A binder for this site on the Cupin 2 conserved barrel domain-containing protein from Agaricomycetidae faces two kinds of chemistry side by side. The target's helices present aliphatic and aromatic side chains, while the adjoining strands and loops mix prolines and phenylalanines with charges of both signs. All structures and binding effects described here are computational predictions, with no experimental measurement behind them.

Target sequence: MSDPLVDDSWSIRKGVTMAILQDPLRIRVHATGDEEPFEVPPHWHAAHDEQHVVLKGRAQITQDGVSRVIGPEDGVCVTRRGVVHSLKSFPGEETIIEETTLPSVETTAQKILFFRNMFVPGMLQSFLGIMQIFYYGDAYPEFPTGVRWLEWLVVVVAGGWLAPLFGFQLPDKRLRLDPKRFPPNKKY

Starting minibinder, 86 residues: MDRDDQDALGREFGDDDPLLYLFLFMFALRSPEIRRRTSVLIRLARRRIPDREDKLAFLRRVNRAALDGADGPAFRALFREVRRYR

In the starting model, binder helix 2 lays a largely nonpolar face, from P18 to L29, against the target. Binder D17, in the preceding loop, forms a salt bridge with target R13, and R60, R64 and D68 of helix 4 pair with target E36, E39 and K88, respectively. Each mutant is built on and compared with the current lead, initially this design. Substitutions always refer to the binder.

With R3D/L67F, predicted affinity increases. Binder L67 rests against target K88, whereas F67 lies on target E39, V40 and P41, where its ring may cover the loop more fully. Target E39 also trades its salt bridge with binder R64 for a hydrogen bond with binder N63. Position 3 has no stable target contact in either form, making L67F the likelier contributor, although neither substitution is tested alone. This mutant becomes the current lead.

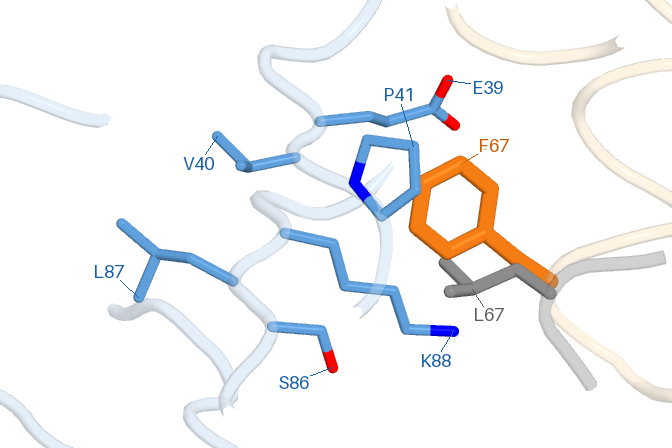
L67F beside target E39, V40, P41 and K88, with the old side chain in gray, the new one in orange and target residues in blue. Dashes in these pictures mark polar contacts in a single prediction; some don't hold up in repeat predictions, and the text doesn't count them.

D17L/R60V sharply decreases predicted affinity. In the current lead, these positions form salt bridges with target R13 and E36, which neither nonpolar replacement can supply. The mutant cannot be placed reliably on the target. Lost charge pairing is a plausible cause, but the share of each bridge is unresolved.

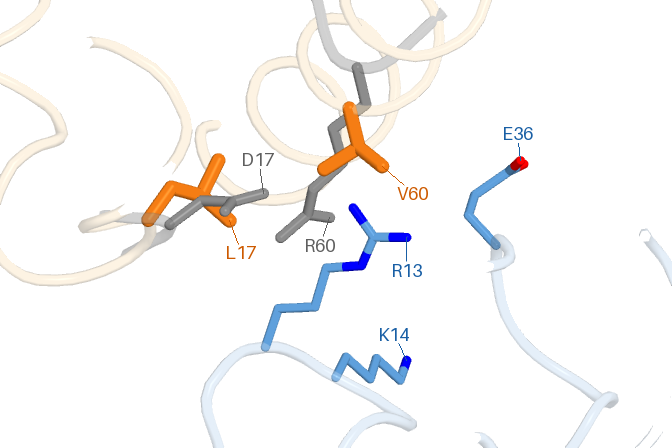
D17L and R60V with target R13, K14 and E36.

Predicted affinity also falls steeply for L22P/R60L, which yields no dependable model of the complex. Binder L22 normally sits among target L124, I130 and F134. Proline would be expected to fill this patch poorly and distort helix 2, while R60L removes the charge that pairs with target E36. Either could account for the loss.

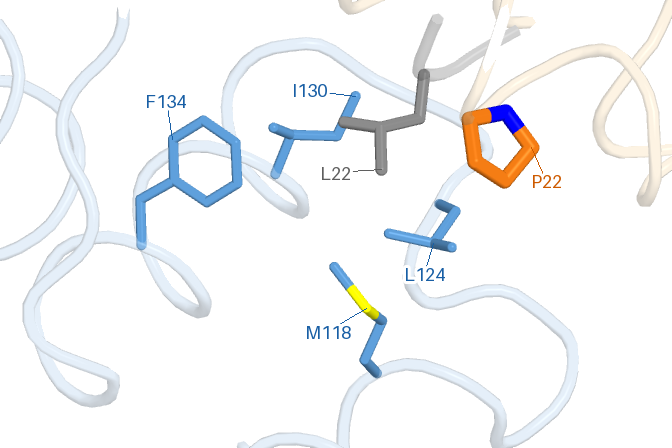
L22P laid onto the earlier design's pose, with target M118, L124, I130 and F134.

The single substitution L19E causes a large decrease in predicted affinity. The leucine contacts target I12, R13 and F119, and with glutamate the binding arrangement becomes uncertain. The cost of burying a carboxylate beside nonpolar side chains probably outweighs any attraction to the arginine.

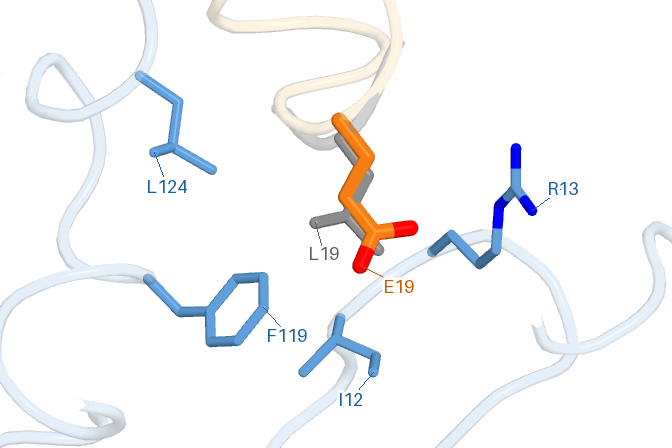
L19E among target I12, R13, F119 and L124.

For L22W/F67M, predicted affinity is much lower, and no well-defined complex emerges. Tryptophan may be too bulky for the space that leucine occupies between target L124, I130 and F134. Methionine at 67 simultaneously removes the ring from target E39, V40 and P41, so crowding is only one possible explanation.

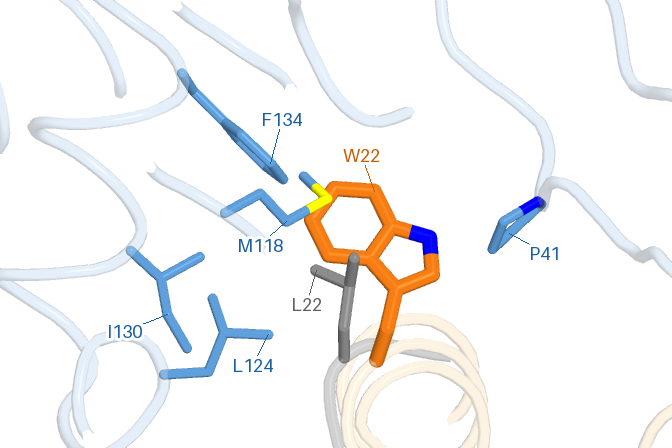
L22W with target P41, M118, L124, I130 and F134.

F23N greatly increases predicted affinity. The phenylalanine lies against target R13, E39 and P41; asparagine keeps the proline contact and donates a hydrogen bond to E39. Nearby, binder M26 picks up target P141, and binder F27 leaves target P41. A small polar amide appears to suit this partly charged spot better than an aromatic ring does. F23N joins R3D/L67F in the current lead.

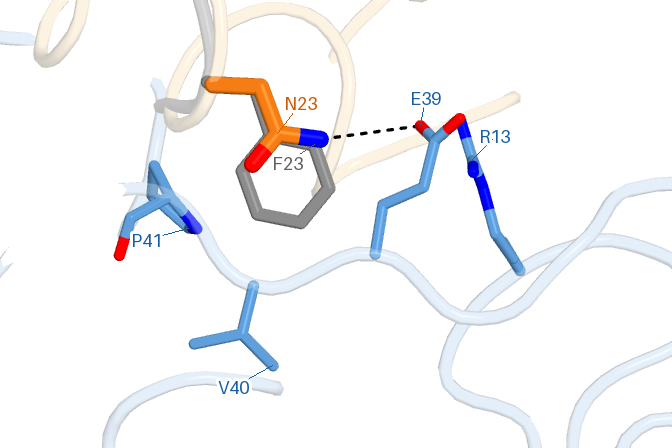
F23N beside target R13, E39, V40 and P41.

A large drop in predicted affinity follows D15I/N23R. The replaced residues hydrogen-bond to target Q125 and E39, respectively, and the mutant's placement is too uncertain to assign new contacts. Arginine could in principle pair with target E39, but it may be too long for this position or repelled by target R13. A contribution from D15I cannot be excluded.

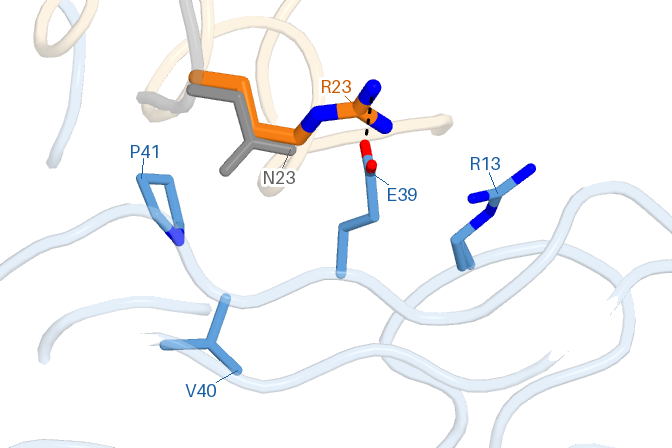
N23R beside target R13, E39, V40 and P41.

D7F leaves predicted affinity essentially unchanged. Binder D7, in helix 1, has no persistent partner on the target, and the phenylalanine only grazes target Q125. It presumably buries too little surface to matter, and it is not retained.

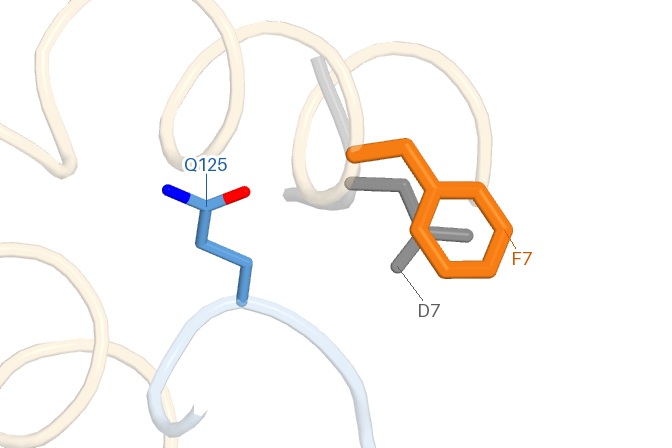
D7F with target Q125.

Predicted affinity decreases with L29G/P32V. Binder L29 rests on target P141 and F143, and P32, in helix 3, on target P144. In the mutant, glycine merely skims target E142, F143 and P144, valine hardly reaches P144, and binder R30 loses target P42. Thinner coverage of this loop is a likely cause, perhaps compounded by the low helix propensity of glycine.

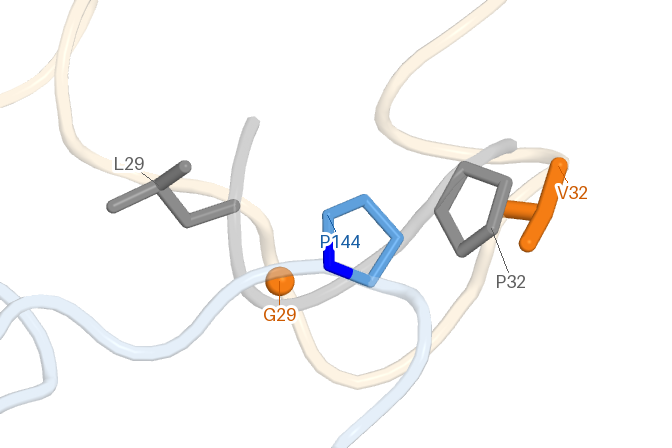
L29G and P32V near target P144, with the old binder laid onto the new pose.

Y21I has no appreciable effect on predicted affinity. Tyrosine spans target L124, Q125, S126 and I130, whereas isoleucine makes only marginal contact with L124. Binder D15 loses its hydrogen bond to target Q125, but binder Q6 now meets that residue and hydrogen-bonds to the backbone of target L124. These gains may offset the losses, and the current lead keeps its tyrosine.

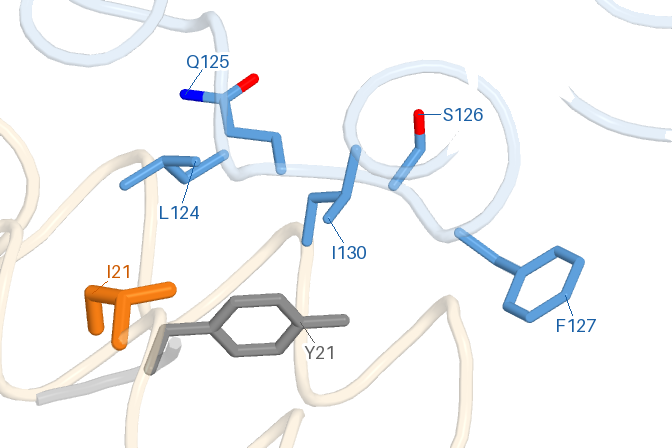
Y21I with target L124, Q125, S126, F127 and I130.

D15Q/L29W lowers predicted affinity. Position 15 exchanges its hydrogen bond to target Q125 for contact with target P121. Tryptophan at 29 keeps target F143 but reaches F127 in place of P141. The larger ring may fit the loop less well than leucine, although its effect is not separated from that of D15Q.

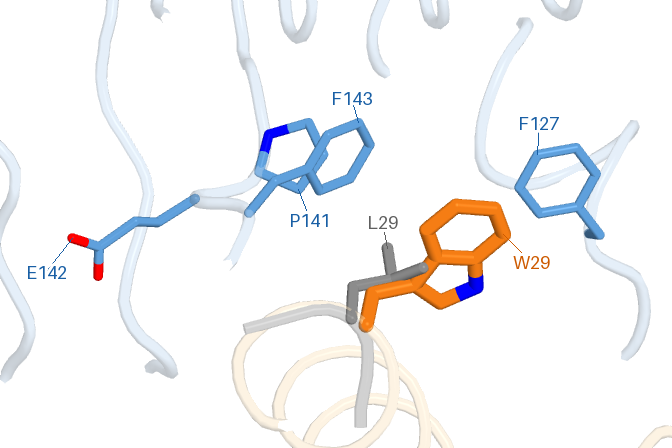
L29W with target F127, P141, E142 and F143.

In the Y21I/M26E mutant, predicted affinity decreases. Binder M26 lies among target P41, F134 and P141; glutamate keeps both prolines but loses F134, while I21 contacts only target L124. Because Y21I alone is neutral, the loss points to M26E, probably through placing a charge in nonpolar surroundings.

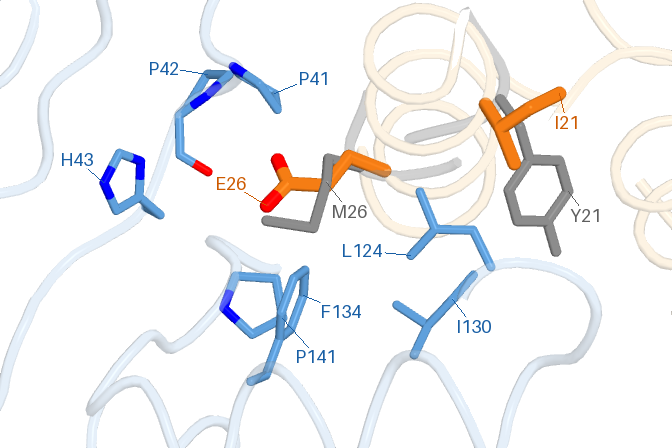
M26E and Y21I with target P41, L124, I130, F134 and P141.

Predicted affinity holds about level with D15K/Y21F. Phenylalanine preserves the tyrosine's contacts with target L124, Q125, S126 and I130, suggesting that the hydroxyl is dispensable. Lysine at 15 only brushes target G122 and Q125, but the backbone of binder G10 gains a hydrogen bond to Q125 that may replace the one from D15. Neither substitution is carried forward.

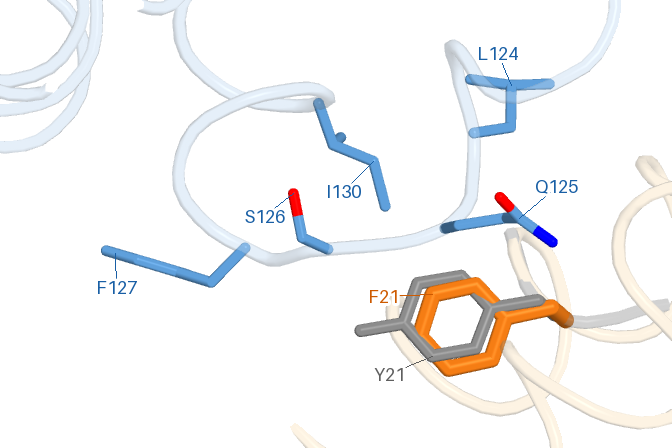
Y21F with target L124, Q125, S126, F127 and I130.

Y21I/F27L increases predicted affinity. As with Y21I alone, position 21 retains only target L124, and binder Q6 engages target L124 and Q125. Binder D7 also forms a backbone-to-backbone hydrogen bond with target Q125. The neutral result for Y21I implicates F27L, at least alongside I21, yet both phenylalanine and leucine at 27 contact target P42, so the local contacts do not explain the gain. Both substitutions enter the current lead.

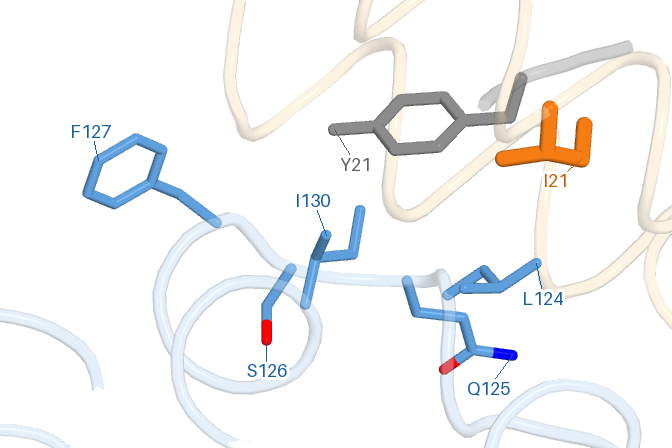
Y21I beside target L124, Q125, S126, F127 and I130.

R76A makes little difference to predicted affinity. Neither arginine nor alanine at this helix 5 position contacts the target consistently, and the substitution is not kept.

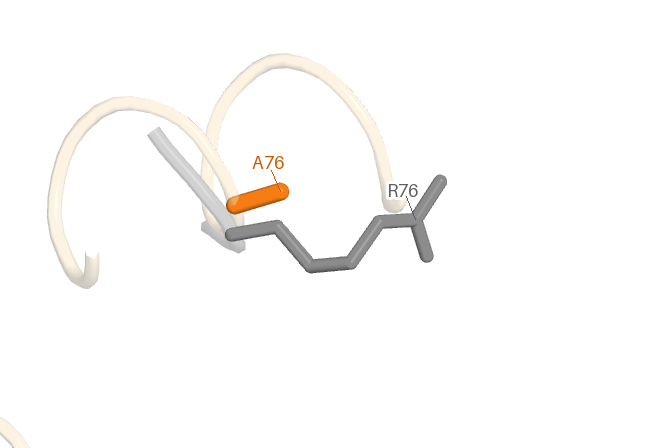
R76A, with no target residue near enough to be drawn.

The best design of the series carries R3D/Y21I/F23N/F27L/L67F. Its interface is modelled with confidence, and its predicted affinity is far above that of the starting design.

Final sequence: MDDDDQDALGREFGDDDPLLILNLFMLALRSPEIRRRTSVLIRLARRRIPDREDKLAFLRRVNRAAFDGADGPAFRALFREVRRYR

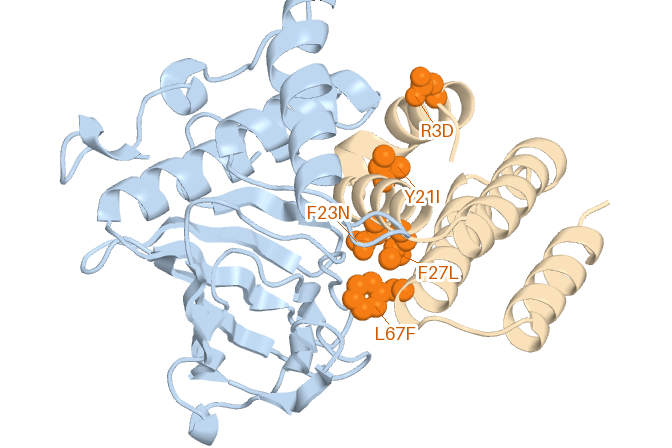
The whole final complex, with the target in pale blue, the binder in pale orange and side chains that differ from the start as orange spheres.

The predictions favor a binder whose helix 2 carries the interface, mostly through medium-sized nonpolar side chains. Binder L19 lies against target I12 and F38, L22 against target M118, L124 and F134, M26 against target P41, F134 and P141, L27 against target P42, and L29 against target P141 and F143. Binder F25, which is never varied, covers target F127, I130 and M131. Position 23 is the exception on this face, where a small, neutral hydrogen-bond donor directed at target E39 is preferred.

Around this core, the favored designs keep binder D17, R60 and D68 opposite target R13, E36 and K88, with an aromatic ring at 67 near target E39. Binder position 21 accepts tyrosine, phenylalanine or isoleucine, and the substitutions tried at 7 and 76 make no clear difference. The predictions argue most directly against negative charge at 19 or 26 and phenylalanine at 23. With less certainty, because the substitutions come in pairs, they also disfavor proline or tryptophan at 22, arginine at 23, glycine or tryptophan at 29, and nonpolar replacements for the salt-bridging residues at 17 and 60.